A tryptophan in a glycine-rich loop was the most distinctive residue of the site on this target, a peptidoglycan endopeptidase from Prosthecobacter sp. The binder was a 69-residue miniprotein. All structures and effects on binding described here were computed, not measured.

Target sequence: MAPPAIVPLYFNGVYAFAHETHPAVVHQLLAAANELVGKPYKWGGGHKVLFDNGFDCSGSVSHVLYRAKLLDKPLSSSAFSRYAWPGPGNYVTLFVKPGHHVFMQICGLRFDTSGTQTGEGPRWRASSRSYDGFYPRHPAWL

Starting binder: NKIIDEIEERLQDLMNEFMNEMERRFKKRFGIPEDDEETDEMFDGIGHMMQDIKDEMMEMLREMARRLQ

Computed backbone of the complex, before any changes:
Amino acid sequence: MAPPAIVPLYFNGVYAFAHETHPAVVHQLLAAANELVGKPYKWGGGHKVLFDNGFDCSGSVSHVLYRAKLLDKPLSSSAFSRYAWPGPGNYVTLFVKPGHHVFMQICGLRFDTSGTQTGEGPRWRASSRSYDGFYPRHPAWL
Amino acid sequence: NKIIDEIEERLQDLMNEFMNEMERRFKKRFGIPEDDEETDEMFDGIGHMMQDIKDEMMEMLREMARRLQ
């Protein structure tokens, strides 16, 4: 008997929501990420204050992980290269290009500050992108 | 220290303005699309480095202010 596939998120084009079968931590990550959607990209955003008015790449990832109790302080993109466990996770994967960029994938859906327009900031992105030069990390057990 | 905090806030705003404008001008000059991820990543790296330098400078200012009290 083949194992069941991970149930995909409900994504309405702007916000993402978990199903009742997803772990509680996935619900927490999505709620935190949804609150950042629409905030602008801000250089240094999310590193000195948790609830900032704009976020950079590592600040947005730090915020989401912090809200789900998977991180206890903001990290730089370089520091994320040593975060938790190497490799892809079952539910959550961070993709790290040390010193340059970091974004996350939650149940296959990308949350990323890079994409449509300069200055746009963090949001869910259904489009594909290149993963060249990125190393995967994931929170323990996830 | 309120004065040093105000200096940092102003410097952060200037850095944001500078970095966003430079990225926009770079994309325009070389015909790079606004959604180009590789260019975004390059400027993220530059911005990260500048942020680290700014933080280091601000810490030195705070230490100097404490010693002059």

At the start, Q12, N16, M19 and N20 of the binder's first helix surrounded that tryptophan, W43. The connecting loop lay against target residues G115 to T118, and acidic side chains on the second helix reached the target's H101, R110 and R129.

The first design combined N16W and D44Y, and predicted affinity fell. Binder N16 had hydrogen-bonded to the backbone of target W43, and binder D44 to target Y41 and H101. The variant could not be placed reliably, perhaps because large rings fitted poorly where short polar groups had been.

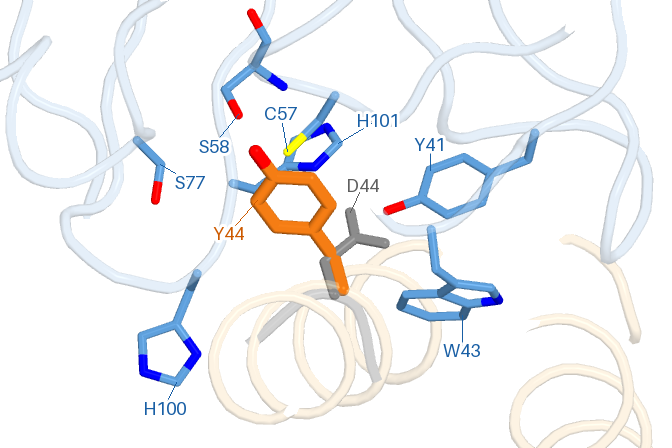
D44Y, laid onto the earlier pose near target Y41, W43 and H101, with the old side chain gray, the new one orange and target residues blue. Each close-up shows one of several predicted models, with close polar atoms joined by dashes; only those that persist from model to model count as bonds in the text.

D36V with E41V was predicted to impair binding. Binder D36 had no regular partner, but E41 had formed salt bridges with target K97 and R129, which valine cannot make. The binding mode became uncertain.

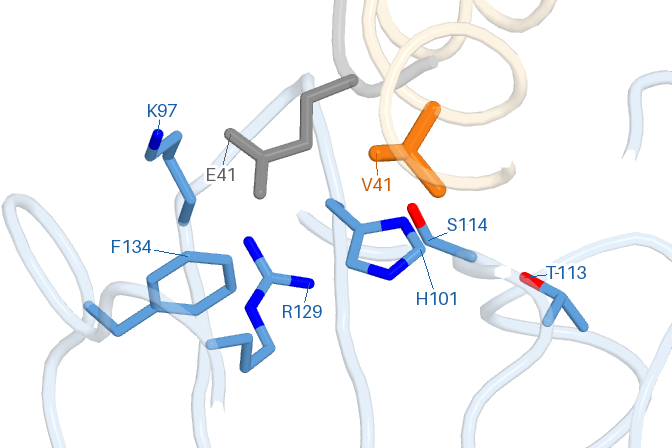
E41V, laid onto the earlier pose, with target K97, H101 and R129.

Predicted affinity decreased with N20Q, E34L and G47V. Binder N20 had hydrogen-bonded to target W43 and E34 to target T118, while G47 had grazed W43. Leucine lacks a polar side chain for such bonding, but without a dependable pose the cause stayed open.

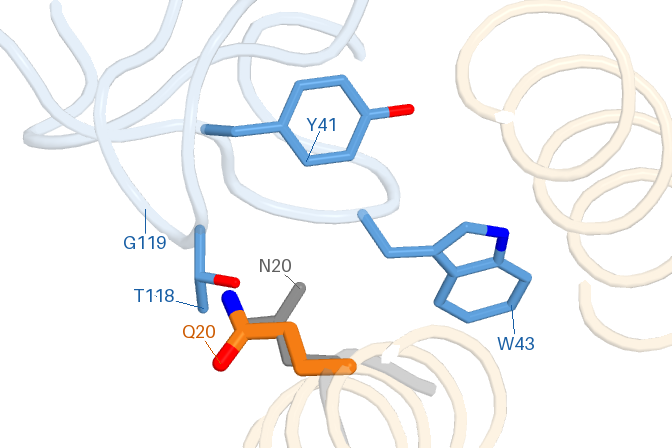
N20Q with target Y41, W43 and T118.

With E41D and Q51V, predicted affinity rose sharply. The shorter acid at binder position 41 gave up target K97 and F134, but kept the R129 salt bridge and the packing on H101, and added a hydrogen bond to S114. In the second helix, V51 touched target W43 as well as G44, offering a nonpolar surface to the ring. Either mutation could have supplied the gain, and both were carried forward in the best design so far.

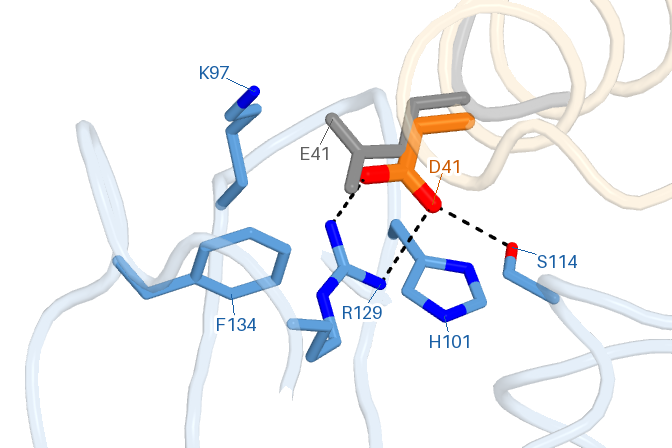
E41D with target K97, H101, S114 and R129.

Adding D35Y, E37T and G45S lowered predicted affinity. Binder Y35 reached target T116 and S45 rested on target H100, but T37 lost the glutamate's salt bridge to target R110. The extra packing may not have repaid the missing charge pair.

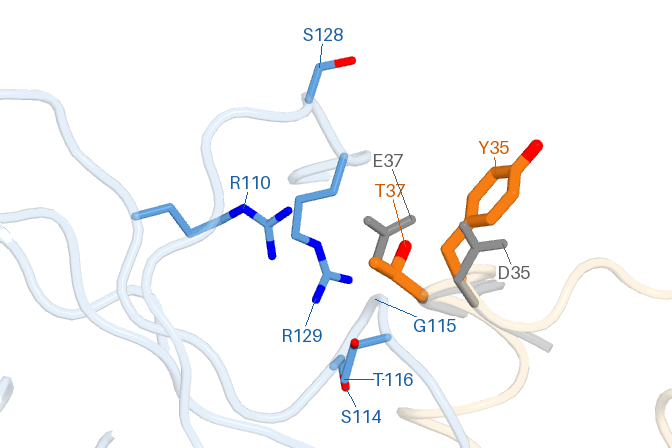
E37T and D35Y with target R110, G115, T116 and R129.

D40T and G47Y were predicted to impair binding severely, and no clear placement emerged. Binder D40 had hydrogen-bonded to the backbone of target G115. Binder G47 lay beside target W43, where there may have been little room for a tyrosine.

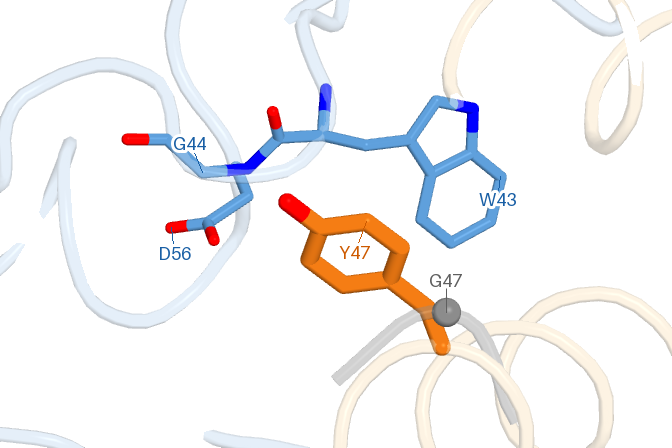
G47Y with target W43, G44 and D56.

A large fall in predicted affinity followed N16F and H48Y. Phenylalanine could not reproduce the hydrogen bond from binder N16 to the target W43 backbone. Binder H48 had sat loosely among target D56, C57, S58 and S77, and how tyrosine would fit there remained unresolved, as did the whole pose.

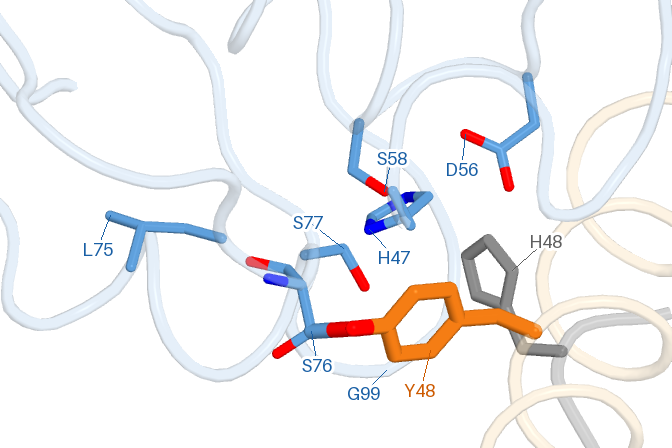
H48Y with target D56, S58, S76 and S77.

The design with N20E, D41A and F43L showed a steep decrease in predicted affinity and no settled position on the target. Alanine removed the carboxylate that had linked binder position 41 to target S114 and R129. The other mutations put a charge beside target W43 and shrank a binder residue that had only brushed it.

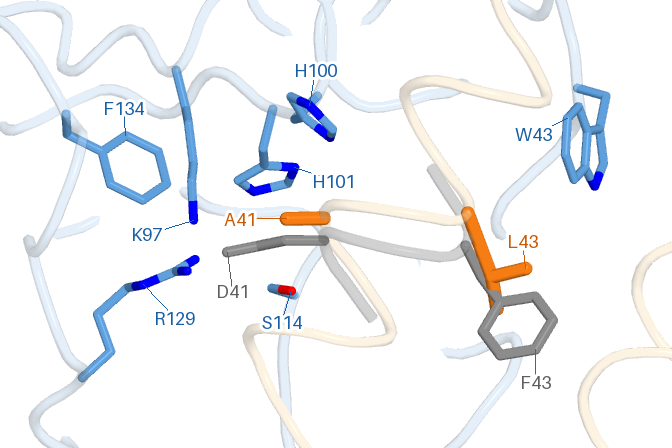
D41A and F43L with target W43, H101, S114 and R129.

E34T, E37F and D41Y also cut predicted affinity heavily. They removed the binder acids that had engaged target T118, R110 and R129, respectively. The complex was poorly defined, consistent with that basic patch needing negative partners.

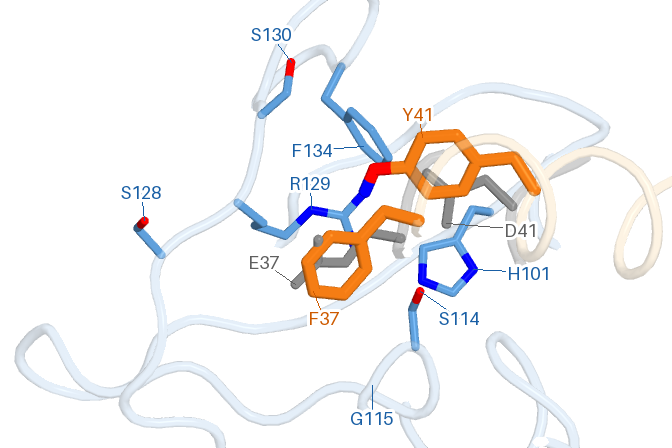
D41Y and E37F with target H101, S114 and R129.

When M15T and K27R were introduced, predicted affinity fell. Binder R27 gained a hydrogen bond to target T118, but binder E34 lost its own to the same residue. The smaller T15 no longer packed on target W43 as methionine had.

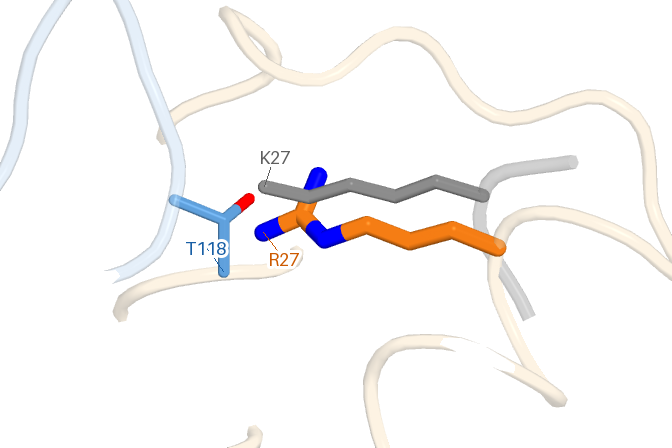
K27R with target T118.

E23H, E37Y and D44F together were predicted to weaken binding greatly. Binder H23 touched target T118, Y37 hydrogen-bonded to target R110 and S127, and F44 packed widely, including on target Y41, W43 and H101. However, the R110 salt bridge and the hydrogen bonds of binder D44 were gone. Broad aromatic contact seemed a poor substitute for matched polar groups.

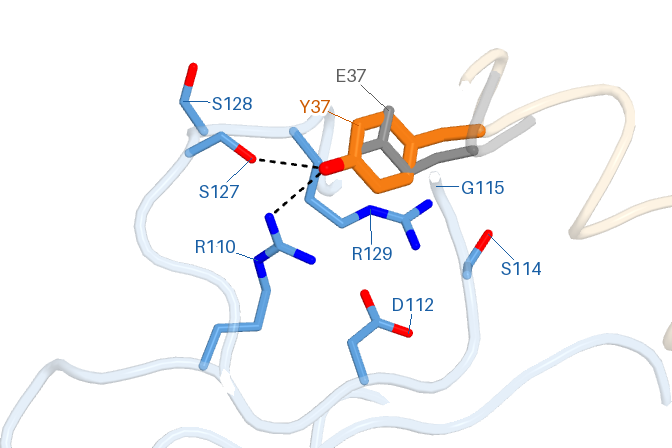
E37Y with target R110, S114, S127 and R129.

Predicted affinity decreased for G45T with K54D. Binder T45 gained a hydrogen bond to target H100, and D54 removed a positive charge from the vicinity of target K48. Both looked helpful, so the contacts did not explain the result.

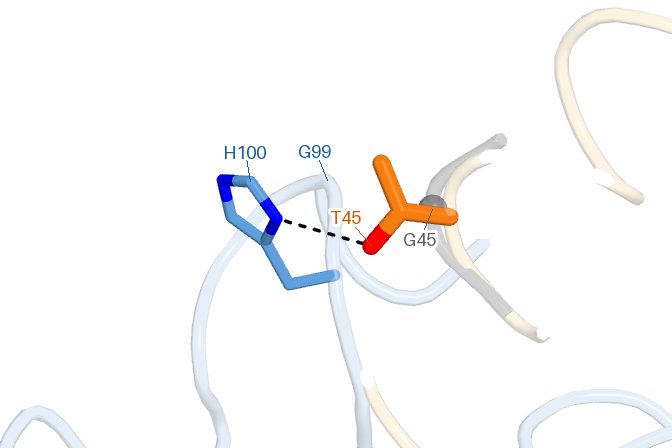
G45T with target G99 and H100.

E37I and D40N brought a large drop in predicted affinity. Binder I37 still touched target R129 but lost R110, S114 and G115. N40 kept the hydrogen bond to the target G115 backbone but no longer packed on S114. The lost R110 salt bridge was again a plausible cause.

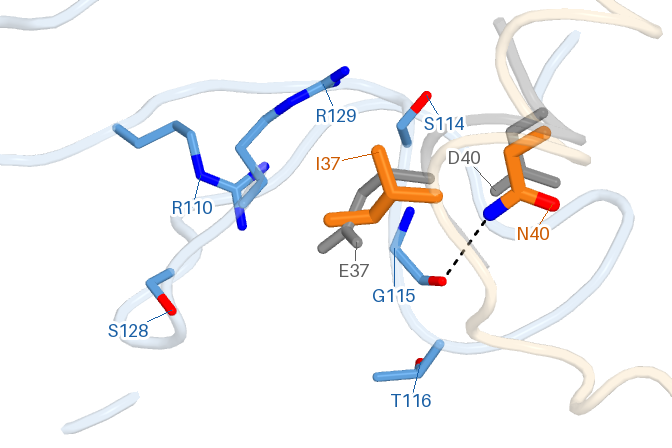
E37I and D40N with target R110, S114, G115 and R129.

The combination of Q12F, K27Y and E37N was predicted to impair binding. Binder F12 lay against target K42, W43 and G44 but gave up the backbone hydrogen bond, while Y27 stayed at the margin. N37 hydrogen-bonded to target S114 in place of the R110 salt bridge, and the pairing of binder D55 with target K48 also disappeared.

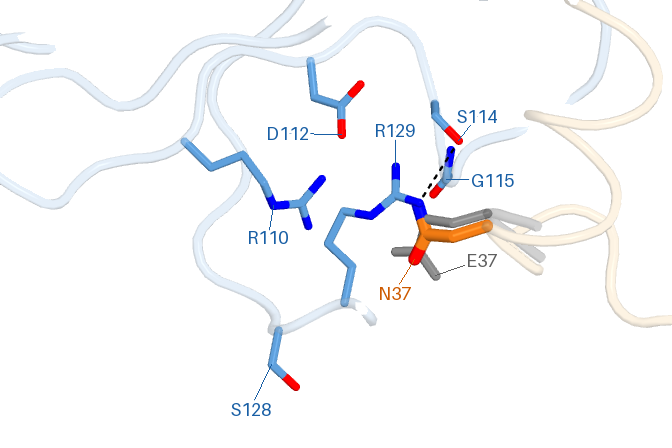
E37N with target R110, S114 and R129.

For N16Q, E34D and D40Q, predicted affinity increased. The longer Q16 hydrogen-bonded to the backbone of target Y41 as well as W43. Binder D34 engaged both the backbone and side chain of target T118, and Q40 reached the backbone of target T116 in addition to G115. Loops expose backbone groups, and satisfying more of them probably helped, although no mutation could be credited alone. This became the best design so far.

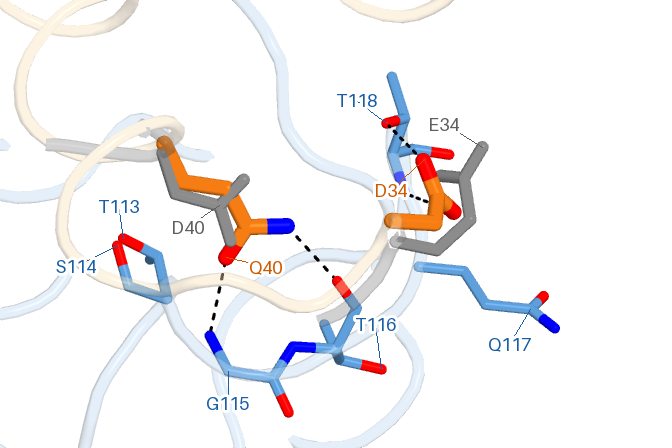
D40Q and E34D with target S114, G115, T116 and T118.

On that background, Q12S and D41Q made predicted affinity fall steeply. Binder S12 lost its hold on target K42 and W43. Q41 replaced the salt bridge to target R129 with a neutral hydrogen bond and no longer hydrogen-bonded to target H101 or S114.

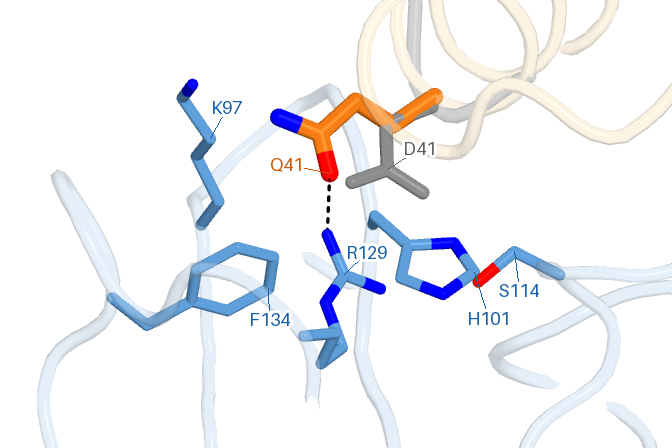
D41Q with target H101, S114, R129 and F134.

Pairing E23T with D41Q was predicted to impair binding strongly, and left the pose in doubt. Binder E23 had only packed on target T118, so the loss of the charged D41 was the likelier cause, though it was not tested alone.

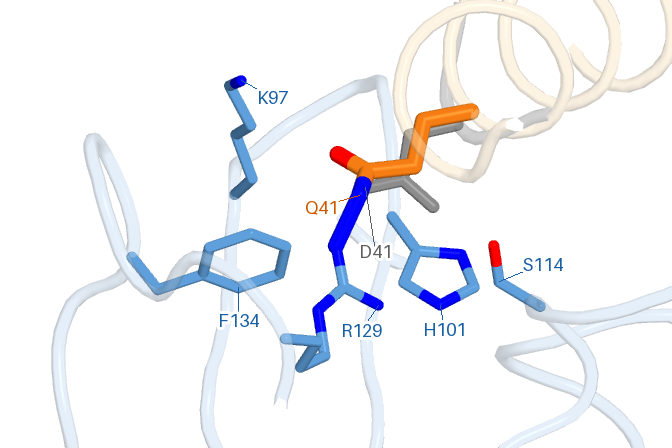
D41Q with target K97, H101, S114 and R129.

Q16N and H48E were predicted to improve binding. Restoring binder N16 gave up the bond to the target Y41 backbone but kept the one to W43. Where histidine had made only glancing contact, binder E48 hydrogen-bonded to target S58 and to the side chain and backbone of S77. Hydroxyl and amide donors suit a carboxylate, and they may have outweighed repulsion from nearby target D56. Binder G45 also gained a backbone hydrogen bond with target H100. Both mutations were kept in the best design so far.

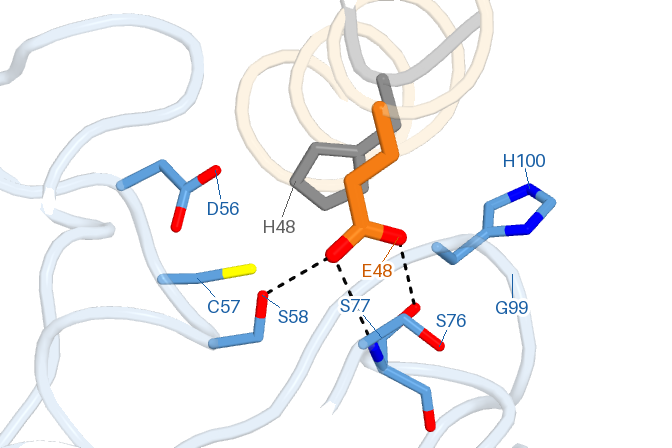
H48E with target D56, S58, S77 and H100.

With D34L, D35S and D41Q, predicted affinity decreased sharply, and the binder had no trustworthy placement. Leucine could not replace the side-chain hydrogen bonding of binder D34 to target T118, D35 had rested on target T116, and Q41 again removed the charge facing target R129.

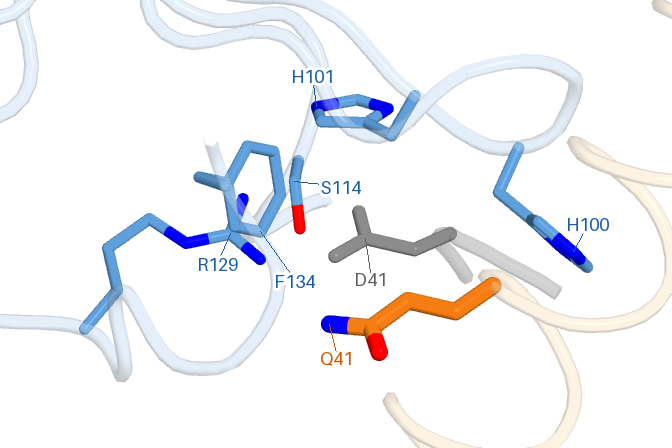
D41Q with target H101, S114 and R129.

The best design overall was the one made by Q16N and H48E. It differed from the start by E34D, D40Q, E41D, H48E and Q51V, and had far higher predicted affinity and a confidently modelled interface.

Final binder: NKIIDEIEERLQDLMNEFMNEMERRFKKRFGIPDDDEETQDMFDGIGEMMVDIKDEMMEMLREMARRLQ

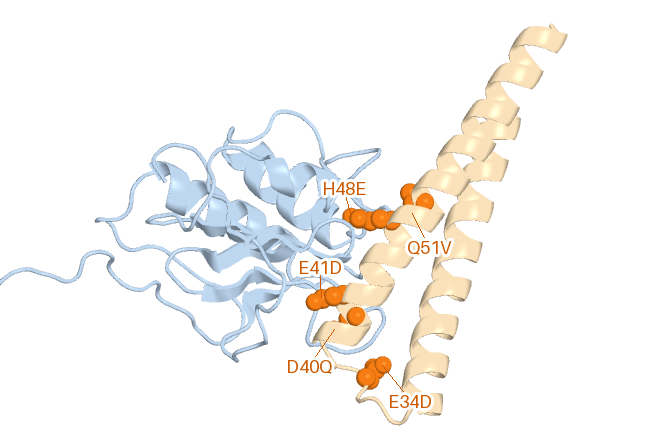
The final complex, with the target pale blue, the binder pale orange and side chains that differ from the start as orange spheres.

Because mutations always came in groups, preferences at single positions remained inferences. The predictions favored a binder whose second helix offered well-placed acids: E37 for target R110, the short D41 for target H101, S114 and R129, D44 for target Y41 and H101, and E48 for target S58 and S77. Binder D34 and Q40 suited the exposed backbone from target G115 to T118, and binder E8 and D55 paired with target K48. Around target W43, the favored arrangement combined binder amides at 12, 16 and 20 with methionines at 15 and 19, and a valine nearby at 51.

The predictions argued against removing the charge at binder positions 37 or 41, replacing the hydrogen-bonding residues at 12, 16 or 44 with aromatic rings, and enlarging the glycines at 45 or 47. Overall, they favored polar groups of the right length and charge over added bulk.